# Sequence changes in an antibody Fv against a DUF1876 domain-containing protein

Target, DUF1876 domain-containing protein from Micromonosporaceae: MVTKQWHVDVVVDDTDGRTYAEARLDTGGPKPITGRGRARVSPMDEDIPAIGAELAAARALTDLGYRLLLTAAGDIQAVTHEPVRLTH

Starting antibody, heavy chain (HC) and light chain (LC), each numbered sequentially from its first residue: VH: EVQLQQSGAELVKPGASVKISCKASGYTFTDHDMNWVKQSRGKSLEWIGYIEPLDLWTNYNQRFKGKATLTVDKSSSTAYIQLNSLTSEDSAVYYCARSLAGQAQSMEYWGQGTSVTVSS VL: DIVMTQTTSSLSASLGDRVTISCRASQDVDNDLNWYQQKPDGTVKLLLYYALFFGSGVPSRFSGSGSGTDYSLTISNLEPEDIATYYCQQKNFDYATFGGGTKLEIK

Backbone model:
């Protein structure tokens, strides 16, 4: 039995009500896989709790998931020489 | 089922304003962003902007700033676009389009379109 | 702004044919690219997103390919319902742009 352990680094930058997140995963391939997400607090006058980091991070992780599937599809196609159908 | 029902066709005079509604049903309104897209007769699609109903954040194509205003009414699950200072160049079909969750500009479901005709 | 170019504005093919519609971005869009089908009645449907993922209810005869600046939509076994205009679209946080469209006519 071979166990692989992967780590995802999530960096969140929150400036002037704009939140940007980047999630990075290194699976040992030629380059890390990176997902990105953004969230903003509304320009409305309501004082909303700072949830931008959670939303941006969630969106970055979701984007990373799709891009990991793209990587897997590319790897399968390189071996089989046949297109791969991606659905979710 | 997800449905986006737009208000009916508009025939308006130059300089007027128009407000188009897009009533959403079949999903949780605040889970998905709402885009608006313009298509002039015989032309390609042109992205106007989107609004996030969750936090009311808007993002506009620079060409439509000052022309278009996007709003929502969460209680009625309805998105709106207001078009100001209409000219013949604003004559087009206007679509609302709901995004995939977390992907504001991946437009999964589209309304039927609303024709706006600006005549002198 | 990123310019999306569909060099072929109109394409004619026979039922059962395989066609490929091309889309080129003015810069690398890193698979932030969608494909849409617009039927003659104006109905619009998301076909593919992230260049390769299928939208809801999209038949397997549709497929996407490409990376970087060059992307393609392939339709195999053309059916009468495939009469439509096909648009590519890039996205990012700040804006989205569509290609000029490729109108597919069958025979």
């Amino acid at each position: 039995m071979v166990t692989k352990q992967w780590h995802v680094d999530v960096v969140v930058d929150d400036t002037d009500g704009r939140t940007y997140a980047e999630a990075r995963l290194d699976t040992g391939g030629p380059k890390p896989i990176t997902g990105r997400g953004r969230a903003r607090v509304s320009p409305m006058d309501e004082d909303i709790p700072a949830i931008g980091a959670e939303l941006a991070a969630a969106r970055a992780l979701t984007d990373l998931g799709y891009r990991l599937l793209l990587t897997a599809a590319g790897d399968i196609q390189a071996v089989t020489h046949e297109p791969v159908r991606l659905t979710h | 089922e997800v449905q986006l029902q737009q208000s009916g066709a508009e025939l308006v005079k130059p300089g007027a304003s128009v407000k188009i509604s897009c009533k959403a049903s079949g999903y949780t309104f605040t889970d998905h962003d709402m885009n608006w897209v313009k298509q002039s007769r015989g032309k390609s699609l042109e992205w106007i902007g989107y609004i996030e109903p969750l936090d009311l954040w808007t993002n506009y194509n620079q060409r439509f700033k000052g022309k278009a205003t996007l709003t929502v009414d969460k209680s009625s699950s309805t998105a709106y676009i207001q078009l100001n200072s209409l000219t013949s160049e604003d004559s087009a079909v206007y679509y609302c389009a709901r995004s995939l969750a977390g992907q504001a500009q991946s437009m999964e479901y589209w309304g039927q379109g609303t024709s706006v005709t600006v005549s002198s | 702004d990123i310019v999306m170019t569909q060099t072929t504005s109109s394409l004619s093919a026979s039922l059962g044919d395989r066609v490929t519609i091309s889309c080129r971005a003015s810069q690398d869009v890193d698979n932030d690219l969608n494909w849409y089908q617009q039927k003659p009645d104006g109905t619009v449907k998301l076909l593919l997103y992230y260049a390769l993922f299928f939208g809801s209810g999209v038949p397997s005869r549709f497929s996407g390919s490409g990376s970087g600046t060059d992307y393609s939509l392939t339709i195999s076994n053309l059916e009468p319902e495939d009469i439509a205009t096909y648009y590519c679209q890039q996205k990012n946080f700040d804006y989205a742009t569509f290609g000029g469209g490729t109108k597919l006519e069958i025979k």

Every structure and every binding outcome below comes from computational prediction; no assay has measured any of them.

## HC W57L/LC L52V/LC F93Q

The starting design is the current lead. In its heavy-chain CDR2, Trp57 lies against target Arg40. In the light chain, Leu52 (CDR2) rests on target Leu70 and Leu86, while Phe93 (CDR3) covers target Tyr20, Arg36, Gly37 and Arg38 and makes a backbone hydrogen bond to Arg38. All three side chains change here.

The W57L/L52V/F93Q variant is thought to leave this binder less able to bind the target than the current lead, which stays in place. HC Leu57 now meets target Ser42, LC Val52 only grazes Leu70, and LC Gln93 keeps Arg38 alone. A likely reason is the loss of nonpolar and aromatic surface, though the three changes cannot be separated.

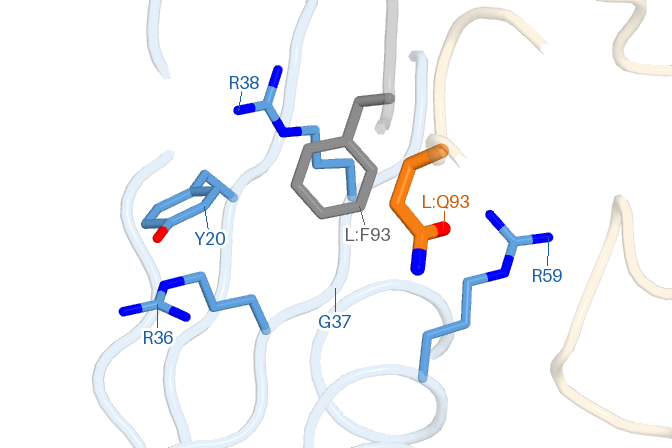
Close-up of LC F93Q, with the old side chain in gray, the new one in orange and target residues Tyr20, Arg36, Gly37, Arg38 and Arg59 in blue. Each close-up shows one of several predicted models, with close polar atoms joined by dashes; the description keeps to bonds found in a majority of the models.

## HC G102S/LC N31R/LC F93Y

HC Gly102, in CDR3, makes slight contact with target Arg59. LC Asn31, in CDR1, sits against target Leu70. LC Phe93 has the strand contacts described above.

Predicted annotation for G102S/N31R/F93Y: affinity-neutral against the current lead, which is kept. HC Ser102 lightly touches Arg59 and Thr62, LC Arg31 still covers Leu70, and LC Tyr93 holds Arg36 and Arg38 along with the backbone hydrogen bond. Tyrosine probably serves here because it preserves an aromatic ring.

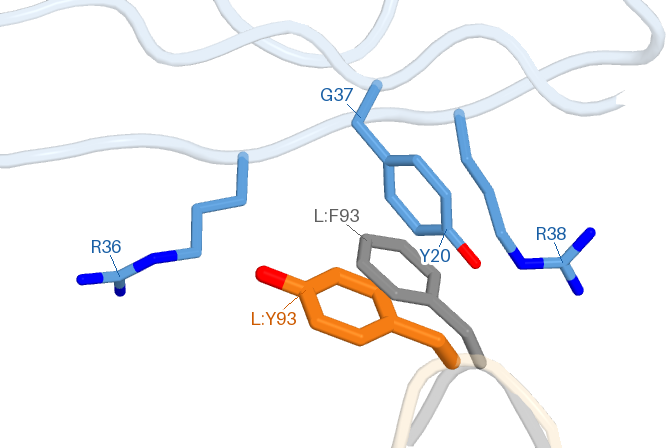
Close-up of LC F93Y with target residues Tyr20, Arg36, Gly37 and Arg38.

## HC W57F/LC L52A/LC F93I

The same three positions as in the first design change again, now to phenylalanine, alanine and isoleucine. In the current lead they touch target Arg40 (HC Trp57), Leu70 and Leu86 (LC Leu52), and the Tyr20 to Arg38 surface (LC Phe93).

Carrying W57F/L52A/F93I, the binder is, in relation to the current lead, predicted to be unchanged in binding, and the lead stays. HC Phe57 keeps Arg40, LC Ala52 has no lasting contact, and LC Ile93 retains Gly37 and Arg38. The binder also shifts on the target: LC Asp30 pairs with Lys31, and LC Phe53 reaches Ala73. These new contacts may offset the lost ones.

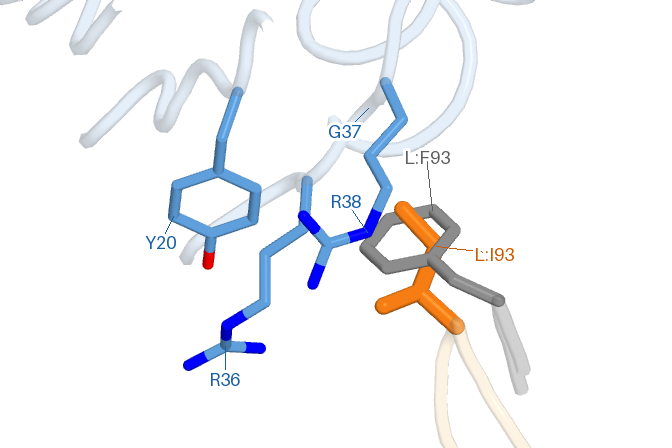
Close-up of LC F93I with target residues Tyr20, Arg36, Gly37 and Arg38.

## LC F54L/LC F93I/LC Y95S

LC Phe54, in CDR2, lies on target Arg85, and its backbone bonds to the backbone of Leu86. LC Phe93 covers the strand surface as before. LC Tyr95, in CDR3, has no steady contact with the target.

The binder is altered by F54L/F93I/Y95S. Its grip on the target is thereby expected to be kept as it was, and the current lead remains. LC Leu54 rests on Pro83 and Arg85, LC Ile93 keeps Tyr20, Arg36 and Arg38, and LC Ser95 stays out of contact. The binder shifts, with LC Phe53 gaining Ala73 and Gly74. The new side chains at 54 and 93 are still nonpolar, which may be enough.

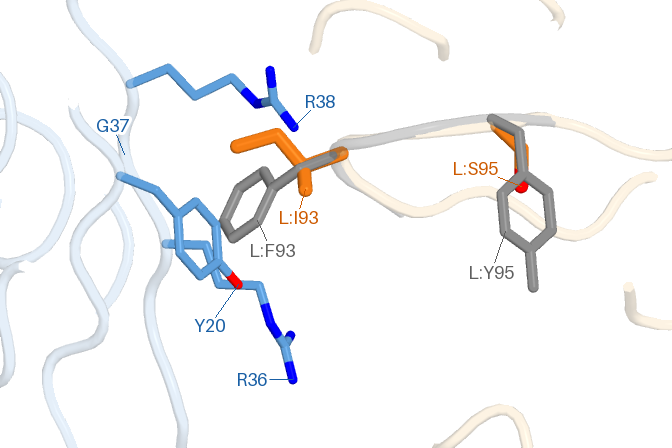
Close-up of LC F93I and Y95S, the old binder laid onto the new pose, with target residues Tyr20, Arg36, Gly37 and Arg38.

## HC E52D/LC F53L

HC Glu52, in CDR2, forms a salt bridge with target Arg59. LC Phe53, in CDR2, sits among target Tyr66, Leu69, Leu70 and Leu86.

Predicted consequence of E52D/F53L: weakened binding relative to the current lead, which is retained. HC Asp52 keeps the salt bridge, whereas LC Leu53 holds on to Leu69 only. The smaller side chain probably fills this nonpolar patch less well, although E52D is not tested alone.

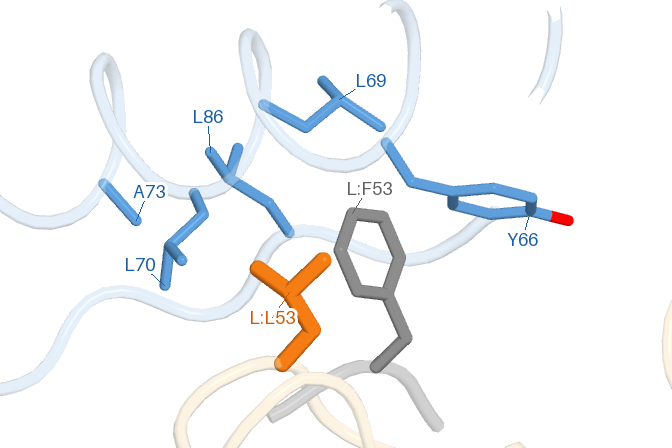
Close-up of LC F53L with target residues Tyr66, Leu69, Leu70, Ala73 and Leu86.

## HC L56M/LC D32Y

HC Leu56, in CDR2, has no steady target contact. LC Asp32, in CDR1, forms a salt bridge with target Arg67 but also lies near Asp63, an unfavorable neighbor of like charge.

The L56M/D32Y variant is scored by prediction; verdict inconsequential, so the current lead stands. HC Met56 remains without contact. LC Tyr32 hydrogen-bonds to both Asp63 and Arg67 and lies against them. Losing the attraction to Arg67 may be balanced by escaping the repulsion from Asp63.

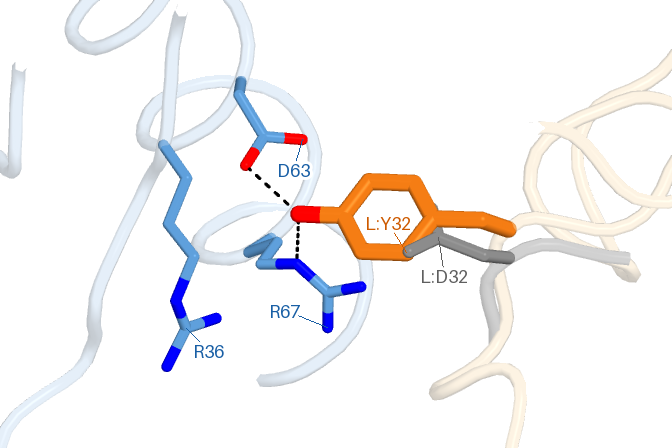
Close-up of LC D32Y with target residues Arg36, Asp63 and Arg67.

## LC N31A/LC F53M/LC F93K

All three changes are in the light chain. Asn31 covers target Leu70, Phe53 sits in the Tyr66, Leu69, Leu70 and Leu86 patch, and Phe93 lies over the strand residues around Arg38.

The N31A/F53M/F93K variant is thought to leave this binder less able to bind the target than the current lead, which is unchanged. LC Ala31 has little left of its Leu70 contact, LC Met53 loses Leu70, and LC Lys93 finds no steady partner. A positive charge beside target Arg36 and Arg38 is a plausible part of the problem.

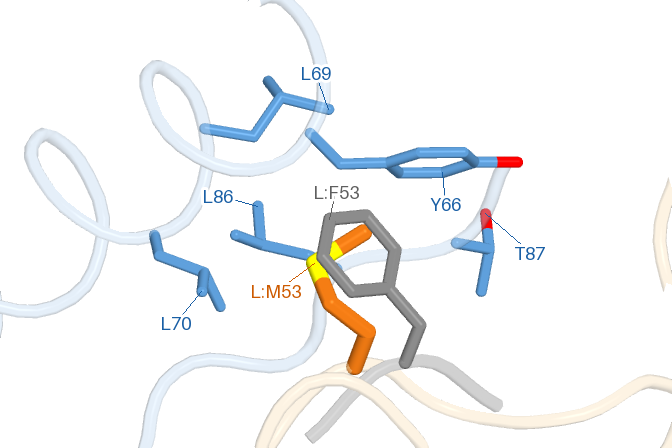
Close-up of LC F53M with target residues Tyr66, Leu69, Leu70, Leu86 and Thr87.

## HC L56F/LC Y50E/LC F54M

HC Leu56 makes no steady contact. LC Tyr50, in CDR2, hydrogen-bonds to target Asp63 and rests on Tyr66 and Leu70. LC Phe54 lies on target Arg85.

Predicted annotation for L56F/Y50E/F54M: affinity-reducing, with the current lead kept. HC Phe56 is still out of contact, LC Glu50 retains only Leu70, and LC Met54 touches Pro83 and Arg85. The binder also shifts, and LC Asp30 exchanges Arg67 for Lys31. Glutamate would tend to repel nearby Asp63, which may contribute.

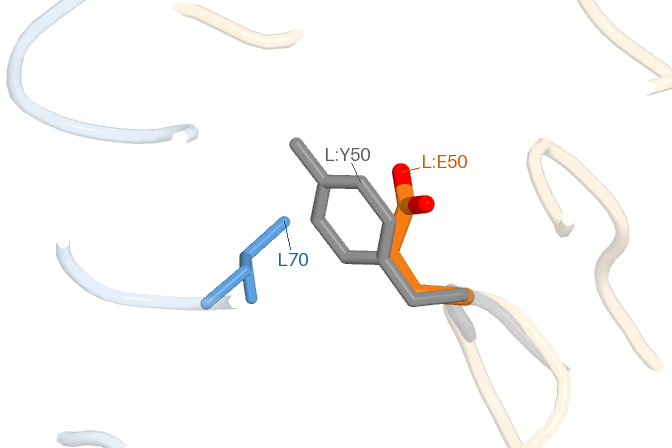
Close-up of LC Y50E, the old binder laid onto the new pose, with target residue Leu70.

## HC L54F/LC Y49F

HC Leu54, in CDR2, only skims target Leu55. LC Tyr49, a framework residue beside CDR2, lies against target Tyr66 and His88 and hydrogen-bonds to His88.

Carrying L54F/Y49F, the binder is, in relation to the current lead, predicted to be improved in binding. This design becomes the current lead, and both changes are carried forward. HC Phe54 now sits firmly on Leu55, while LC Phe49 gives up the hydrogen bond but keeps Tyr66 and His88. The added aromatic contact with Leu55 is a likely contributor, though the two changes are not separated.

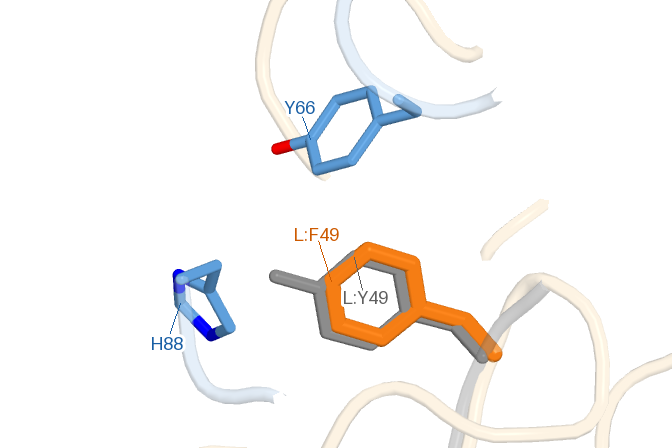
Close-up of LC Y49F with target residues Tyr66 and His88.

## HC G102M/LC D32E/LC L52T

In the current lead, HC Gly102 barely reaches target Arg59, LC Asp32 pairs with Arg67 close to Asp63, and LC Leu52 rests on Leu70.

The binder is altered by G102M/D32E/L52T. Its grip on the target is thereby predicted to be loosened, and the current lead stays. HC Met102 meets Thr62, LC Glu32 keeps the Arg67 salt bridge, and LC Thr52 hydrogen-bonds to Gln77. The binder shifts: LC Asp30 moves from Arg67 to Lys31, and HC Asp55 pairs with Arg59. These contacts do not clearly explain the decline.

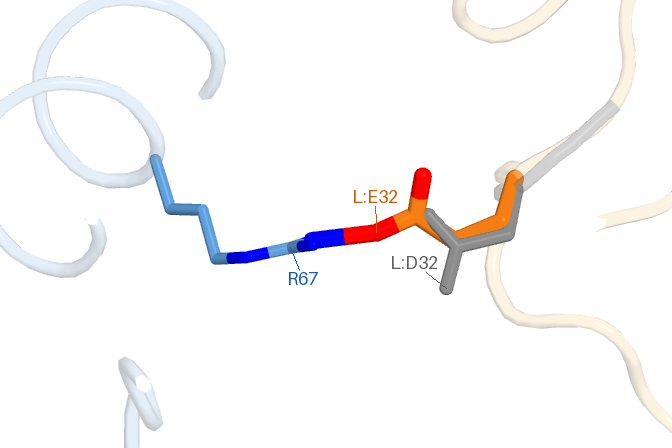
Close-up of LC D32E, the old binder laid onto the new pose, with target residue Arg67.

## LC Y50S/LC F53L/LC F93L

LC Tyr50 hydrogen-bonds to target Asp63 and covers Asp63, Tyr66, Arg67 and Leu70 in the current lead. LC Phe53 and Phe93 keep their contacts with the helix patch and the strand surface.

Predicted consequence of Y50S/F53L/F93L: greatly weakened binding, so the current lead is retained. LC Ser50 merely brushes Tyr66 and Leu70, LC Leu53 keeps Tyr66 and Leu69, and LC Leu93 keeps Tyr20, Arg38 and the backbone hydrogen bond. Three aromatic rings disappear together, which probably strips away much of the contact surface.

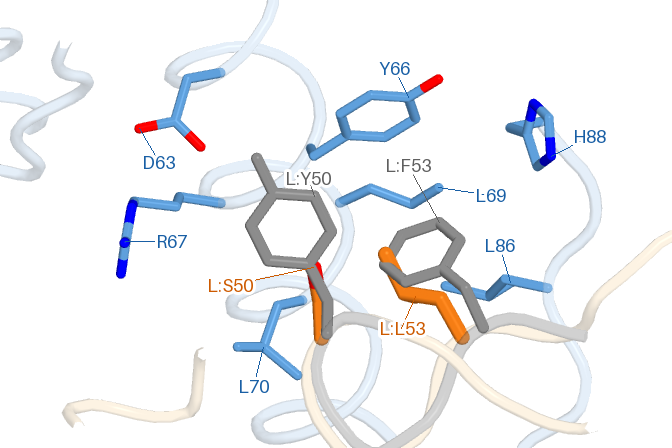
Close-up of LC F53L and Y50S with target residues Asp63, Tyr66, Arg67, Leu69, Leu70, Leu86 and His88.

## HC D55Q/LC N31P/LC F93Y

HC Asp55, in CDR2, is only lightly in touch with target Arg40 and Pro43. LC Asn31 covers Leu70, and LC Phe93 lies over the strand surface.

The D55Q/N31P/F93Y variant is scored by prediction; verdict strongly detrimental, and the current lead stays. HC Gln55 turns up against Ile51, LC Pro31 touches Arg67 and Leu70, and LC Tyr93 hardly meets Arg38. The binder shifts, and LC Asp30 loses Arg67. Removing a negative charge from an arginine-rich surface may matter, but the shift obscures each change's share.

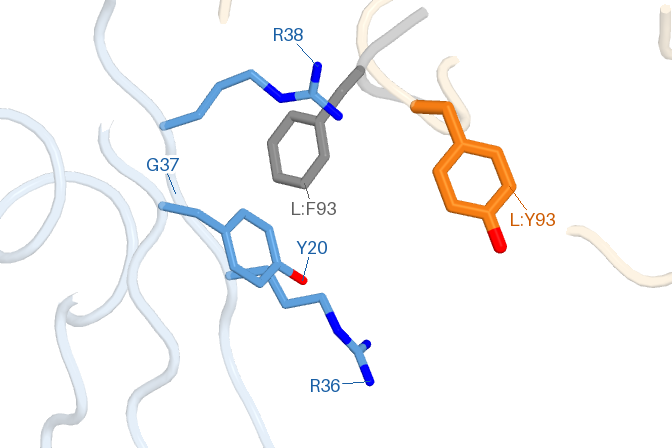
Close-up of LC F93Y with target residues Tyr20, Arg36, Gly37 and Arg38.

## HC Y50W/LC S56T

HC Tyr50, at the start of CDR2, slightly touches target Arg38. LC Ser56, in CDR2, slightly touches His88.

The Y50W/S56T variant is thought to leave this binder less able to bind the target than the current lead, which is kept. HC Trp50 loses its steady contact, and LC Thr56 is as marginal as the serine. Such small differences do not account for the result.

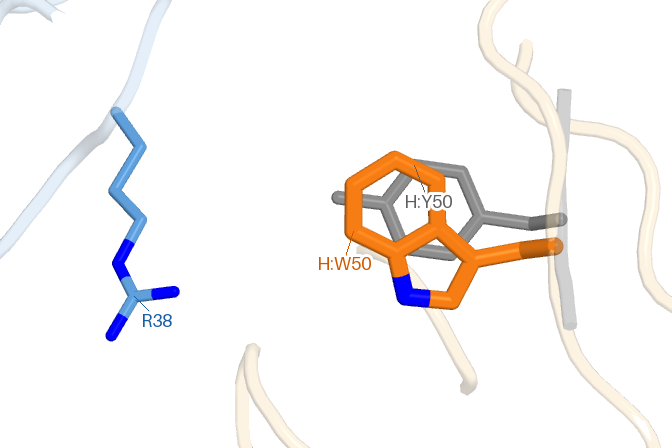
Close-up of HC Y50W with target residue Arg38.

## LC D32Q/LC Y50K

LC Asp32 forms a salt bridge with target Arg67 near Asp63. LC Tyr50 bonds to Asp63 and covers the helix around Tyr66, Arg67 and Leu70.

Predicted annotation for D32Q/Y50K: strongly affinity-reducing, and the current lead remains. Neither new side chain can be placed reliably, so its contacts cannot be read. On charge alone, the pair removes a negative group facing Arg67 and adds a positive one nearby, which is a plausible cause.

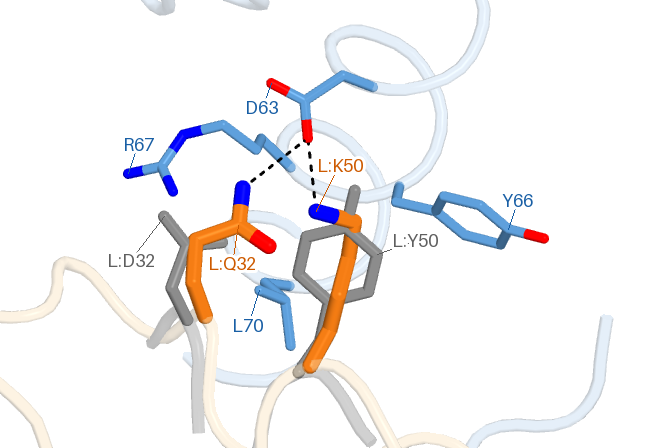
Close-up of LC Y50K and D32Q with target residues Asp63, Tyr66, Arg67 and Leu70.

## HC E52D/LC D30Y/LC F53D

HC Glu52 pairs with target Arg59. LC Asp30, in CDR1, forms a salt bridge and a backbone hydrogen bond with Arg67. LC Phe53 fills the patch of Tyr66, Leu69, Leu70 and Leu86.

Carrying E52D/D30Y/F53D, the binder is, in relation to the current lead, predicted to be severely impaired in binding; the lead is kept. The binder shifts, with HC Asp52 now pairing with Arg18, Arg38 and Arg40. LC Tyr30 lies on Lys31, and LC Asp53 hydrogen-bonds to Tyr66 while touching Leu86. A charged side chain is poorly suited to a largely nonpolar patch, which probably contributes.

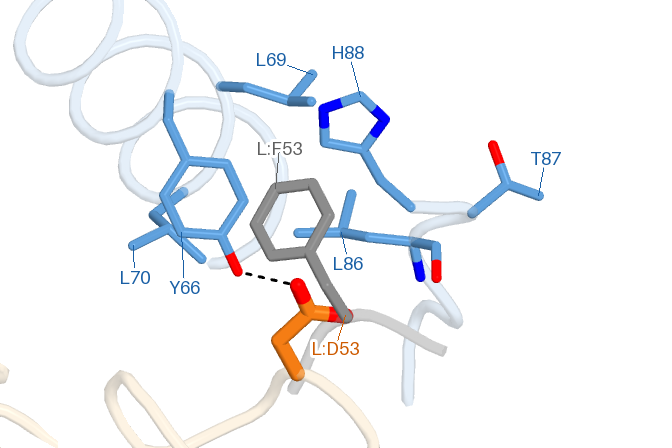
Close-up of LC F53D with target residues Tyr66, Leu69, Leu70, Leu86, Thr87 and His88.

## HC E52I/HC W57F/LC L52Q

HC Glu52 forms its salt bridge with target Arg59. HC Trp57 in the current lead spans Arg18, Arg38, Ala39 and Arg40, and LC Leu52 rests on Leu70.

The binder is altered by E52I/W57F/L52Q. Its grip on the target is thereby predicted to be tightened, so this design becomes the current lead and all three changes are carried forward. HC Ile52 lies on Arg59, HC Phe57 keeps all of tryptophan's partners, and LC Gln52 hydrogen-bonds to Gln77. HC Asp55 now pairs with Arg59, which may make up for the lost glutamate. LC Asp30 loses Arg67, and no single change can be credited.

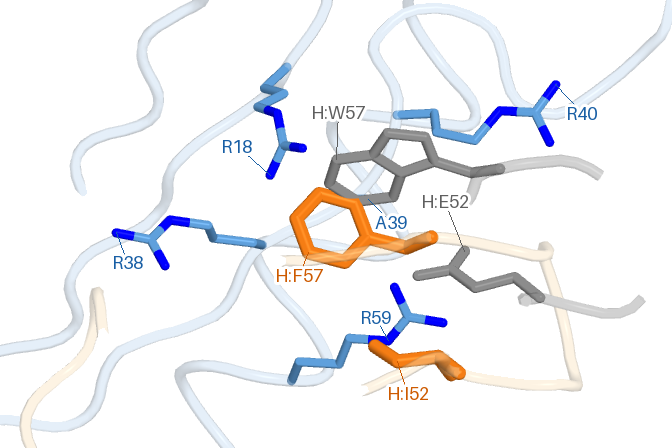
Close-up of HC W57F and E52I with target residues Arg18, Arg38, Ala39, Arg40 and Arg59.

## HC F57W/HC L100K/LC D32R

HC Phe57 lies across target Arg18, Arg38, Ala39 and Arg40. HC Leu100, in CDR3, rests on His88. LC Asp32 pairs with Arg67.

Predicted consequence of F57W/L100K/D32R: greatly weakened binding, and the current lead stays. HC Trp57 touches Ala39, Arg40 and Val41 and bonds to the backbone of Arg40. HC Lys100 has little contact, and LC Arg32 pairs with Asp63 but sits near Arg36 and Arg67. The binder shifts, and HC Asp55 loses Arg59. Repulsion between LC Arg32 and the target's arginines is a likely factor.

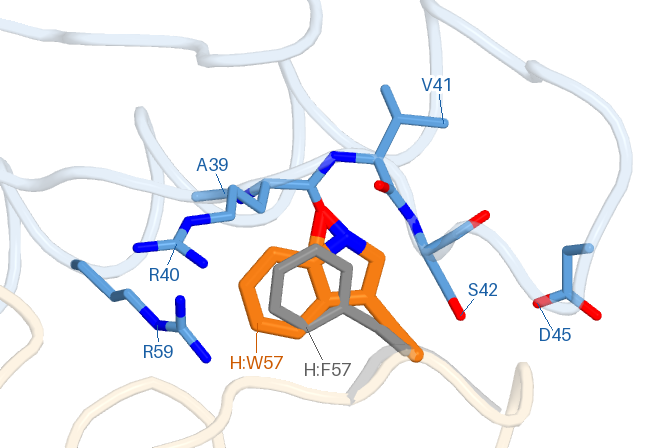
Close-up of HC F57W, the old binder laid onto the new pose, with target residues Ala39, Arg40, Val41, Ser42, Asp45 and Arg59.

## The overall best design

The last current lead is the overall best. It carries HC E52I, L54F and W57F with LC Y49F and L52Q, and is predicted to bind far better than the starting antibody.

Final antibody, HC and LC: VH: EVQLQQSGAELVKPGASVKISCKASGYTFTDHDMNWVKQSRGKSLEWIGYIIPFDLFTNYNQRFKGKATLTVDKSSSTAYIQLNSLTSEDSAVYYCARSLAGQAQSMEYWGQGTSVTVSS VL: DIVMTQTTSSLSASLGDRVTISCRASQDVDNDLNWYQQKPDGTVKLLLFYAQFFGSGVPSRFSGSGSGTDYSLTISNLEPEDIATYYCQQKNFDYATFGGGTKLEIK

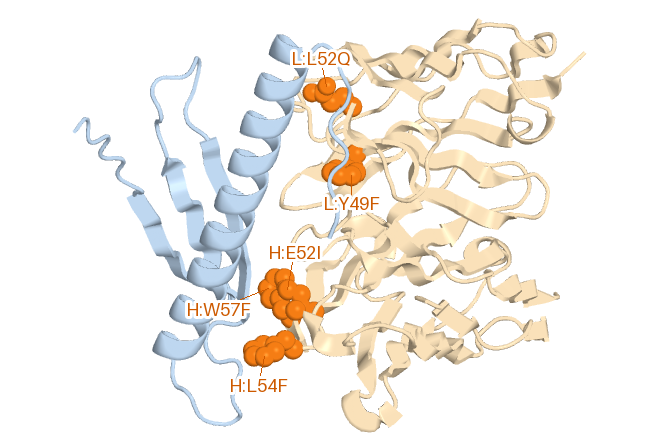
The whole final complex, with the target in pale blue, the binder in pale orange and the side chains that differ from the start as orange spheres.

## What this target wants from a binder

The predictions favor a light chain that lays nonpolar and aromatic side chains over the target's helix residues Tyr66, Leu69 and Leu70 and nearby Leu86. LC Phe53 is the clearest case: leucine, methionine and aspartate all appear only in weaker designs, though always alongside other changes. LC Tyr50 also looks worth keeping, since glutamate, serine and lysine each accompany a decline.

At LC 93, an aromatic or nonpolar side chain suits the strand around Arg38. Tyrosine and isoleucine can be neutral, but tyrosine and leucine also occur in much weaker combinations. Glutamine and lysine appear only in weaker ones.

The target's arginines favor negative charge on the binder. LC Asp32 faces Arg67; tyrosine is tolerated there, while glutamine and arginine accompany large losses. HC Asp55 pairs with Arg59 in the final design. Glutamate at HC 52 is dispensable in that setting, where isoleucine is accepted.

HC Phe54 against Leu55 and HC Phe57 across Arg18 to Arg40 belong to the best design, as does LC Gln52 with its hydrogen bond to Gln77. Their separate contributions remain unknown. The predictions advise against adding positive charge beside the arginines or placing charge in the nonpolar patch.